# Side-chain replacements in an antibody against a bacterial UPF0033 protein

Target, a bacterial UPF0033 domain-containing protein: MAGNRATKRLDITGDCCPITFVKTKLALEEMQPGEILEVLLKDGDPLANVPRSLKDEGHRILQVQQVNSDTYLLIVERGKGE

Starting antibody Fv, numbered sequentially along each chain: VH: EVQLVQSGAEVKKPGESLKISCKGSGYDYKDYQLGWVRQMPGKGLEWMGLIITVVSLTEYSPSFQGQVTISADKSITTAYLQWSSLKASDTAMYYCARLEGTRLTVKISWGQGTLVTVSS VL: DIVMTQTPLSSPVTLGQPASISCRSSQSLLQFVGDSYFSWLQQRPGQPPRLLIYESSERASGVPDRFSGSGAGTDFTLKISRVEAEDVGVYYCMQILFIPWTFGGGTKVEIK

Predicted starting complex, target first:
Amino acid sequence: MAGNRATKRLDITGDCCPITFVKTKLALEEMQPGEILEVLLKDGDPLANVPRSLKDEGHRILQVQQVNSDTYLLIVERGKGE
Amino acid sequence: EVQLVQSGAEVKKPGESLKISCKGSGYDYKDYQLGWVRQMPGKGLEWMGLIITVVSLTEYSPSFQGQVTISADKSITTAYLQWSSLKASDTAMYYCARLEGTRLTVKISWGQGTLVTVSS
Amino acid sequence: DIVMTQTPLSSPVTLGQPASISCRSSQSLLQFVGDSYFSWLQQRPGQPPRLLIYESSERASGVPDRFSGSGAGTDFTLKISRVEAEDVGVYYCMQILFIPWTFGGGTKVEIK
């Protein structure tokens, strides 16, 4: 099946800044451009910072959806750069 | 359920600016994703871009990057689509489409459409 | 970009008979949480698009049970068990997992 994208999952709901961004960045660096990372993260500082920082690093934010009262699902497409 | 009400039909000349709106009413999440979709006369649906309000990020289709601006005012639950200089080829129906933002439902609400006519 | 290929392009149907519409995506839409990002839309003549089926198989509010969605991954199907006059219009498949969001080319359902 040509064109299927690999998907990886990362749970950072137990982490604090800056570890939340660092873990997510490292996970994306191990991936190929166009691959998908699904991230579970907490409301508050992680939600305020991680998606914006990933976009600043050249990745695309595909989805930001609330899963429950304090947890969000972030879907990120690995960008080409860096 | 969210109801999406768009601003009224517009008749414009090439070179004029335009800002159309899409306002949510009823039950409303402060965190939403809202896309704009173009339908040219007699044609299908084309995604133009979106705004992700919880993180204040916008993404554009490559075909529309630099052609339009998408923005939102969360205090009045309103999103906007804006042209700085309209072209006759911008004549189309424009829909807003809003993703309700919970994991339990991934569904889209649609606005009624705004007809934009650009002619000399 | 993800290409969504609908078949047929036109579906003339005798009133009360079934109709079936297929949609194929150029890449799998299956994620860890299933095919949650696939939808069917109905656009009646002169009307805006209306959500018909979301998350591949869930009927939207107010949609009659004669409409059903099925499929996974790359292959999706919309069925109308008994076509009624108000079902005339254009049906679109849609994916929102990847940007740009992409739509099928549409299937016109009409009474013959």

All structures and outcomes here are computed predictions, and no binding was measured.

## Variant 1: light-chain I99L

Predicted affinity for the target improves after light-chain I99L. In CDR-L3, Ile99 rests against target Arg60 and Leu62, and its backbone hydrogen-bonds to that arginine. Leucine keeps the bond but confines its packing to target Leu62. Moving the side-chain branch outward may give a more comfortable fit. This variant becomes the working design.

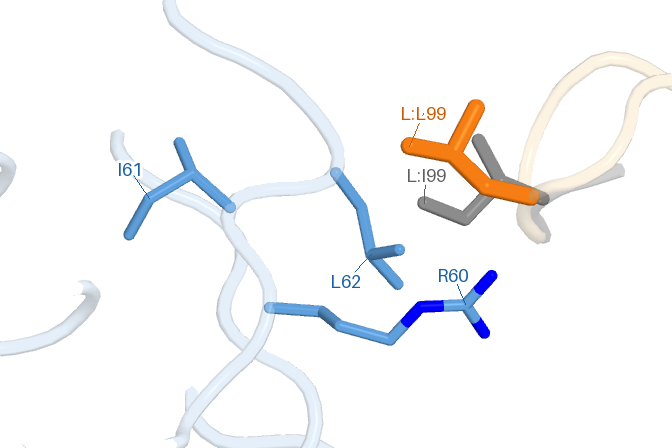
Light-chain I99L beside target Arg60, Ile61 and Leu62, with the old side chain gray, the new one orange and target residues blue. Here and below, any dashes link polar atoms that lie close in one sampled model; a bond that most other predictions lack is treated as absent in the text.

## Variant 2: light-chain F98Y

The computed binding outlook for light-chain F98Y is likely negative. Phe98 in CDR-L3 touches target Ile36, and tyrosine reaches target Arg5 as well. Elsewhere, light-chain Gln31 gains a hydrogen bond, but heavy-chain Leu104 leaves target Val67 and Leu73, and light-chain Phe32 loses its backbone bond to target Glu38. Accommodating the hydroxyl may shift the wider interface. Phenylalanine stays.

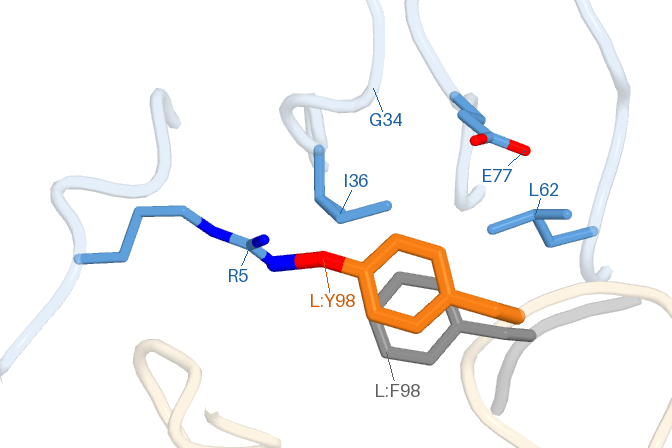
Light-chain F98Y near target Arg5, Ile36 and Leu62.

## Variant 3: heavy-chain R103K and L104D, light-chain Y37T and P100V

Built from the working design, the variant with heavy-chain R103K and L104D and light-chain Y37T and P100V is predicted to be a far weaker binder. It cannot be placed reliably on the target, so its contacts are unknown.

Beforehand, heavy-chain Arg103 bonds backbone to backbone with target Gln66, and heavy-chain Leu104 lies against target Gln65, Val67 and Leu73. Light-chain Tyr37 engages target Gln63, Gln65 and Ile75, while light-chain Pro100 grazes target Arg60. Aspartate plausibly suits the leucine's partly nonpolar site poorly, but the effects cannot be separated here. None of the replacements is kept.

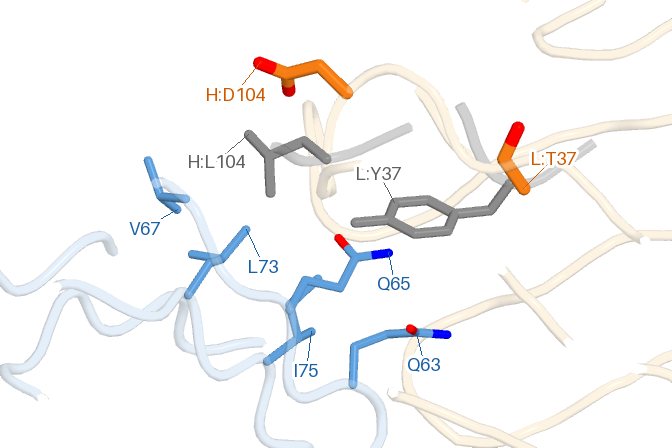
Heavy-chain L104D and light-chain Y37T laid onto the earlier design's pose, near target Gln63, Gln65, Val67, Leu73 and Ile75.

## Variant 4: heavy-chain L57I

With heavy-chain L57I, modelled binding gets better. Leu57 in CDR-H2 contacts target Lys55 and Ile61. Isoleucine keeps both and adds Pro51 and Arg52 on the target helix. Since the two side chains are equal in size, shape probably explains the gain. The replacement is carried forward.

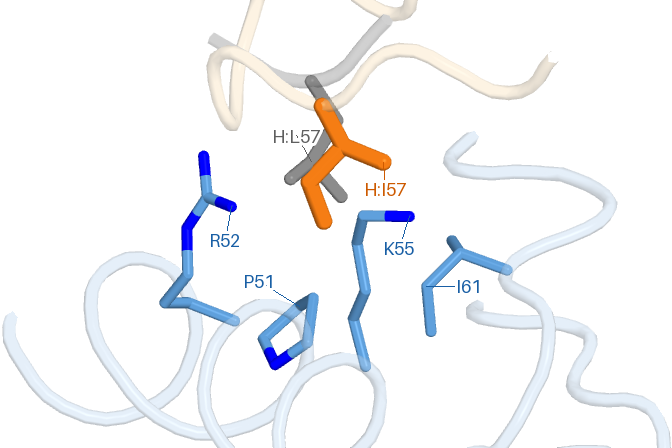
Heavy-chain L57I among target Pro51, Arg52, Lys55 and Ile61.

## Variant 5: heavy-chain R103V

In the predictions, heavy-chain R103V appears to be neutral. Arg103 in CDR-H3 now only skims target Gln66 and Val67, whereas valine settles against target Gln65, Val67 and Leu73. The added packing brings no clear benefit, so arginine stays.

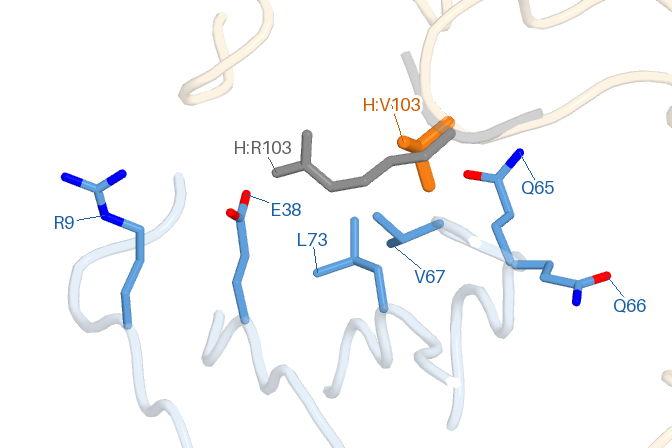
Heavy-chain R103V near target Gln65, Gln66, Val67 and Leu73.

## Variant 6: heavy-chain V55D

Predicted affinity falls sharply after heavy-chain V55D. Val55 in CDR-H2 covers a nonpolar patch formed by target Leu47, Pro51 and Val64. Aspartate instead touches target Ala48 and Arg52, hydrogen-bonding to the latter. These bonds and some new packing nearby probably cannot repay the cost of putting a charge beside a hydrophobic patch. Valine is retained.

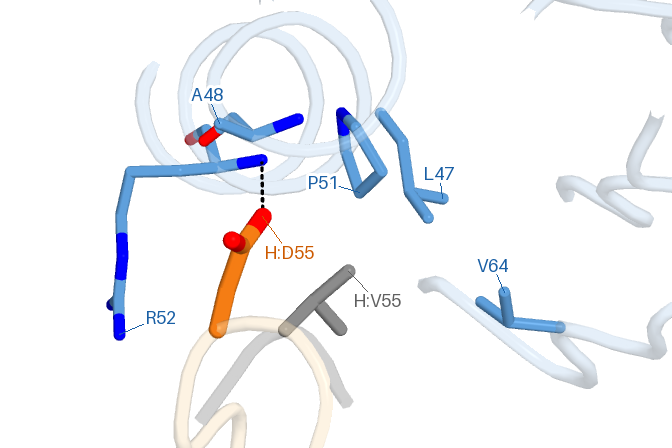
Heavy-chain V55D with target Leu47, Ala48, Pro51, Arg52 and Val64.

## Variant 7: light-chain F98S

For light-chain F98S, the modelled binding outlook is likely negative. Serine trades the ring's contact with target Ile36 for a hydrogen bond to target Glu77. Other contacts rearrange, with target Gln63 losing its bond to heavy-chain Gln33 and its packing with light-chain Tyr37. Together with the tyrosine result, this suggests a preference for a nonpolar ring, and phenylalanine remains.

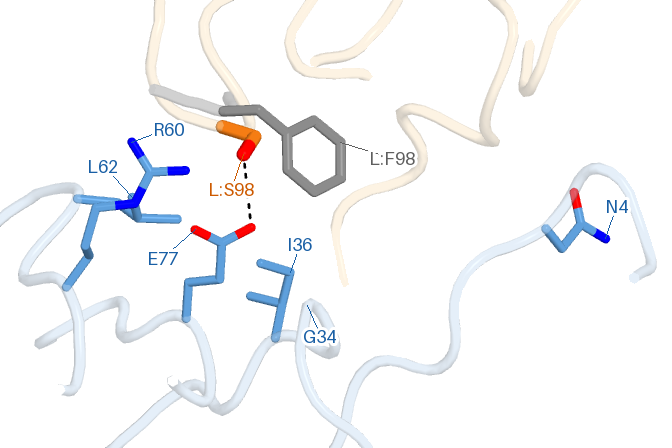
Light-chain F98S near target Ile36, Leu62 and Glu77.

## Variant 8: heavy-chain I52Y, L99T and T102S, light-chain Q31L

Adding heavy-chain I52Y, L99T and T102S and light-chain Q31L to the working design gives a stronger predicted binder. Heavy-chain Ile52 touches only target Val64, while tyrosine lies along the target strand from Ile61 to Val64 and hydrogen-bonds to its backbone at Ile61 and Leu62. Light-chain Leu31 exchanges glutamine's bond to target Thr7 for packing against target Glu38 and Ile75.

In CDR-H3, Thr99 gives up leucine's faint contacts with target Gln63 and Gln65, and Ser102, like the threonine before it, brushes target Gln66. The gain belongs to the group, and all four replacements are kept.

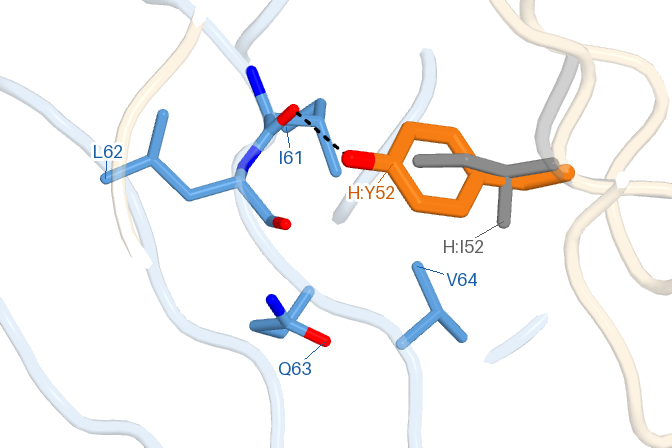
Heavy-chain I52Y alongside target Ile61, Leu62, Gln63 and Val64.

## Variant 9: light-chain P100T

When it comes to light-chain P100T, predicted binding gets much worse. Pro100 hardly reaches target Arg60, and threonine makes no lasting contact. However, neighbouring light-chain Leu99 loses its backbone hydrogen bond to that arginine. Proline restricts backbone rotation, so it probably holds CDR-L3 in a useful shape. It stays.

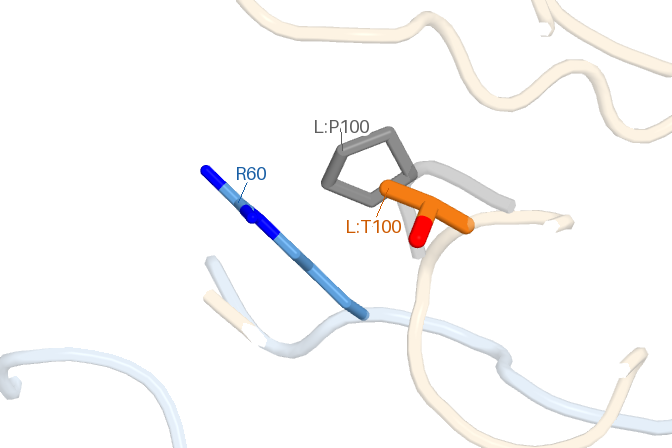
Light-chain P100T near target Arg60.

## Variant 10: light-chain L31N

Light-chain L31N appears neutral for computed binding. Leu31 in CDR-L1 sits against target Glu38 and Ile75, while asparagine only grazes these and target Leu73. Contacts elsewhere are both gained and lost. Leucine is retained, although its packing seems dispensable.

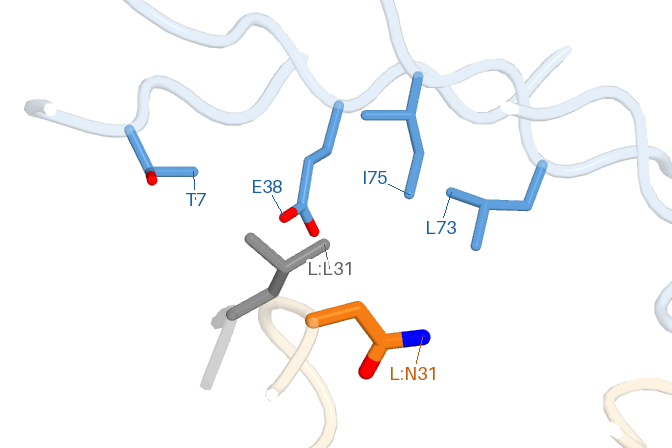
Light-chain L31N with target Thr7, Glu38, Leu73 and Ile75.

## Variant 11: heavy-chain Y52M

Expected affinity is about unchanged after heavy-chain Y52M. Methionine still touches target Ile61 and Leu62, but lacks tyrosine's hydrogen bonds and its reach to target Gln63 and Val64. Nearby CDR-H2 contacts also lapse. Regained contacts, including heavy-chain Val55 with target Pro51 and heavy-chain Arg103 with target Gln66, may compensate. The working design keeps tyrosine.

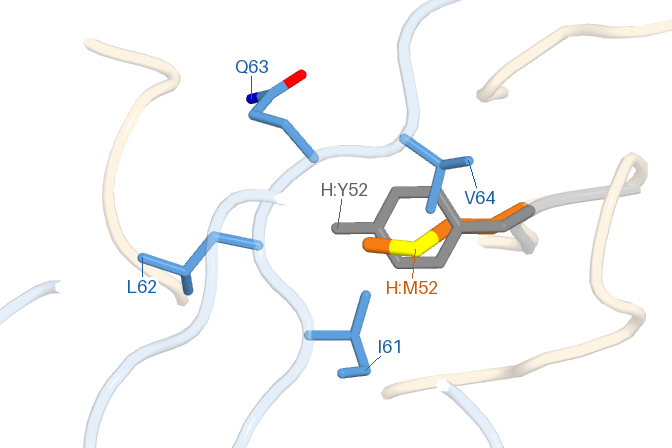
Heavy-chain Y52M beside target Ile61, Leu62, Gln63 and Val64.

## Variant 12: light-chain Y37T

The predicted binding outlook for light-chain Y37T is strongly negative. Tyr37 in CDR-L1 lies against target Gln63 and Gln65 and hydrogen-bonds to the latter. Threonine scarcely reaches target Gln63 and is probably too short for the site. Light-chain Gln27 also loses its bond to target Arg5. This replacement may well have contributed to the result of variant 3, and it is dropped.

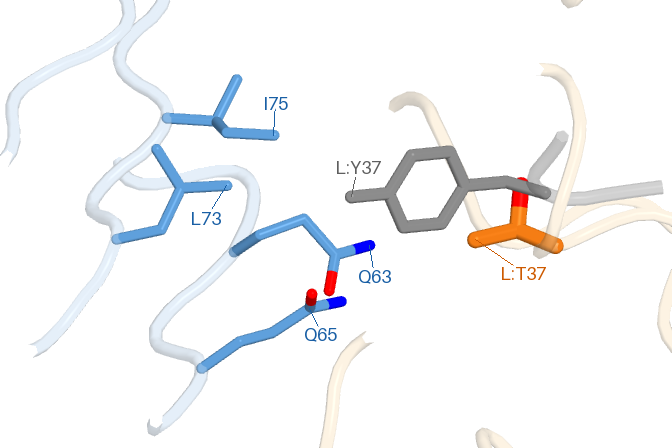
Light-chain Y37T facing target Gln63, Gln65, Leu73 and Ile75.

## Variant 13: light-chain F32I

Compared with the working design, the light-chain F32I variant is predicted to be neither stronger nor weaker. Like Phe32 in CDR-L1, isoleucine contacts target Thr7, Lys8 and Arg9 and bonds through its backbone to target Glu38. It loses the packing against that glutamate, but light-chain Val33 gains contacts with target Glu38 and Leu73. The ring seems optional in this setting, though it is kept.

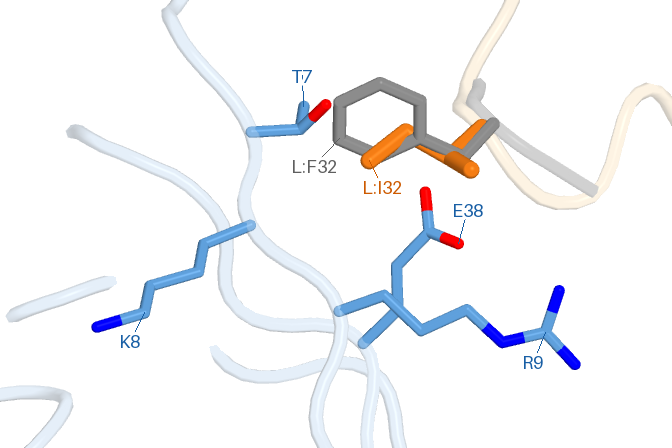
Light-chain F32I with target Thr7, Lys8, Arg9 and Glu38.

## Variant 14: light-chain Y37L

With light-chain Y37L, modelled binding gets far worse. Leucine loses tyrosine's packing and hydrogen bond with target Gln65 and only brushes target Gln63. Neither a small polar residue nor a larger aliphatic one substitutes, suggesting that the site needs the ring's reach, its hydroxyl, or both. Tyrosine stays.

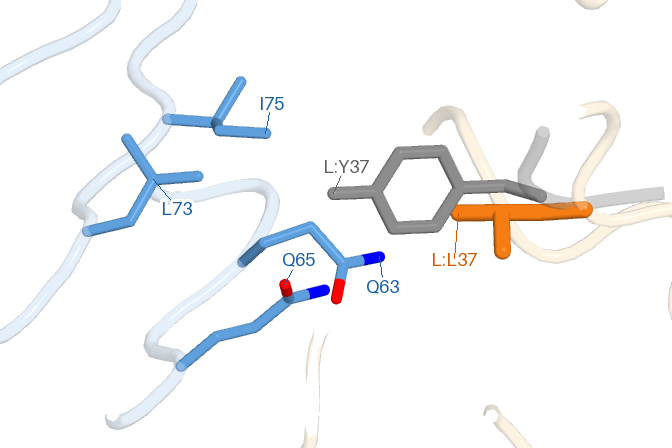
Light-chain Y37L near target Gln63, Gln65, Leu73 and Ile75.

## Variant 15: heavy-chain R103Q

As computed, heavy-chain R103Q appears to be neutral. Arginine has only glancing contact with target Gln65 and Gln66 here, while glutamine forms a backbone-to-backbone bond with the latter. Such a bond requires no particular side chain, and valine was also neutral, so the position seems tolerant. Arginine remains.

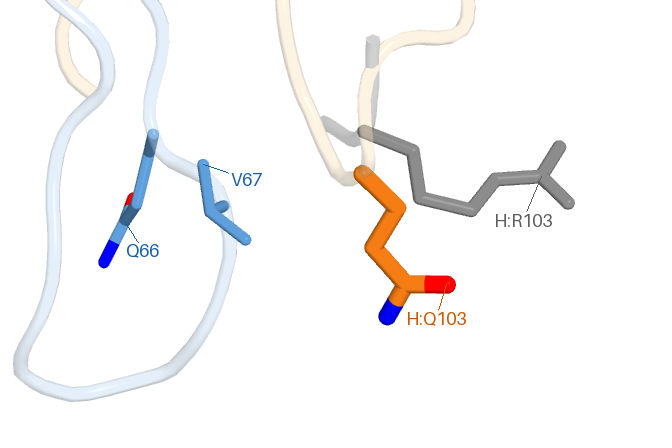
Heavy-chain R103Q beside target Gln66 and Val67.

## Variant 16: light-chain W101R

Predicted affinity improves after light-chain W101R. Trp101 in CDR-L3 has no persistent target contact, whereas arginine hydrogen-bonds to the backbone of target Leu62. Its long, flexible side chain is well suited to reaching a carbonyl oxygen. Heavy-chain Tyr52 loses packing with that leucine, but heavy-chain Gly101 and Arg103 gain backbone bonds to target Gln66, which may add to the benefit. The replacement joins the working design.

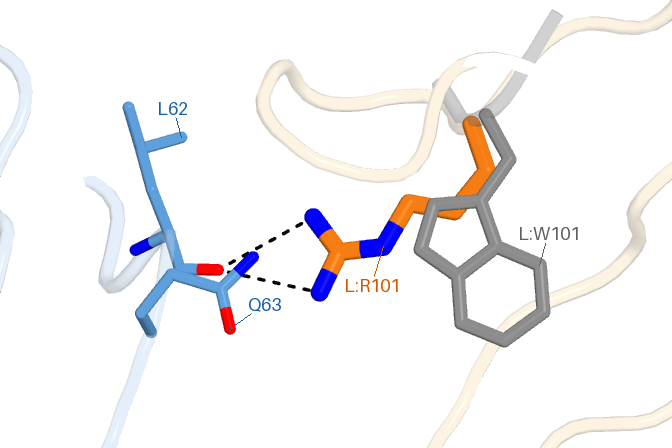
Light-chain W101R near target Leu62 and Gln63.

## Variant 17: heavy-chain V55I, light-chain F32I, V33L and F98T

For heavy-chain V55I with light-chain F32I, V33L and F98T, the computed binding outlook is strongly negative. Heavy-chain Ile55 keeps valine's contact with target Leu47 and adds target Pro51 and Arg52. Light-chain Ile32, however, retains only target Thr7, and light-chain Leu33 loses valine's hold on target Glu38 and Leu73. Light-chain Thr98 leaves target Ile36, bonding to target Arg5 and touching target Leu62.

A loosened CDR-L1 is a plausible cause. F32I alone was neutral in an earlier design, and no single replacement can be blamed. The set is discarded.

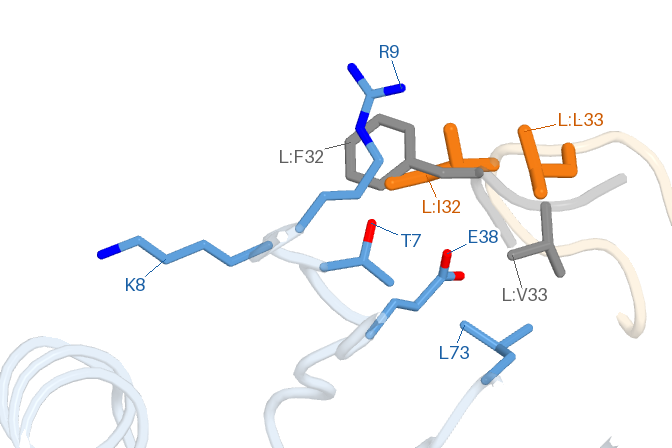
Light-chain F32I and V33L with target Thr7, Lys8, Arg9, Glu38 and Leu73.

## The final design

Variant 16 is the best overall and is predicted to bind far better than the starting antibody. It carries heavy-chain I52Y, L57I, L99T and T102S, and light-chain Q31L, I99L and W101R.

Final sequence: VH: EVQLVQSGAEVKKPGESLKISCKGSGYDYKDYQLGWVRQMPGKGLEWMGLIYTVVSITEYSPSFQGQVTISADKSITTAYLQWSSLKASDTAMYYCARTEGSRLTVKISWGQGTLVTVSS VL: DIVMTQTPLSSPVTLGQPASISCRSSQSLLLFVGDSYFSWLQQRPGQPPRLLIYESSERASGVPDRFSGSGAGTDFTLKISRVEAEDVGVYYCMQILFLPRTFGGGTKVEIK

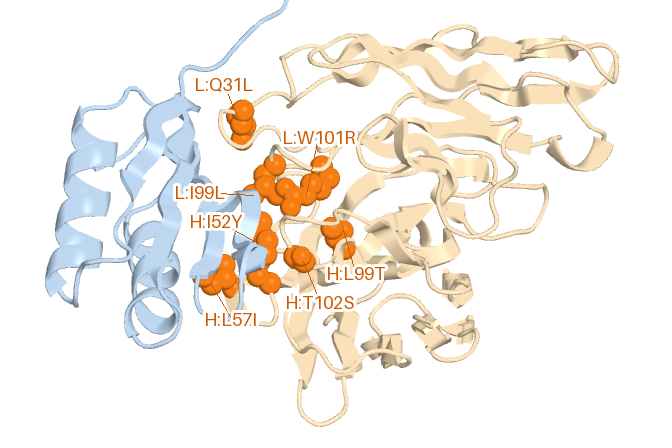
The whole final complex, with the target pale blue, the binder pale orange and side chains that differ from the start as orange spheres.

## What this target wants from a binder

The predictions favor a binder that follows the target strand from Arg60 to Val67, combining packing with hydrogen bonds to its backbone. In the light chain, they favor tyrosine at 37 to reach target Gln65, leucine at 99 and arginine at 101 to engage target Leu62, and proline at 100, probably for loop shape. Beside this strand, light-chain Phe98 suits target Ile36.

At the target helix, they favor branched nonpolar residues, heavy-chain Val55 and Ile57, alongside a salt bridge from heavy-chain Glu59 to target Lys55 that no replacement tests. Heavy-chain positions 52 and 103 and light-chain positions 31 and 32 tolerate the single replacements tried.

The predictions argue against aspartate at heavy-chain 55 and, in the light chain, against shortening Tyr37, removing Pro100 or putting a hydroxyl-bearing residue at 98. An added hydrogen bond is not enough to improve predicted binding, so weigh each new contact against those it displaces.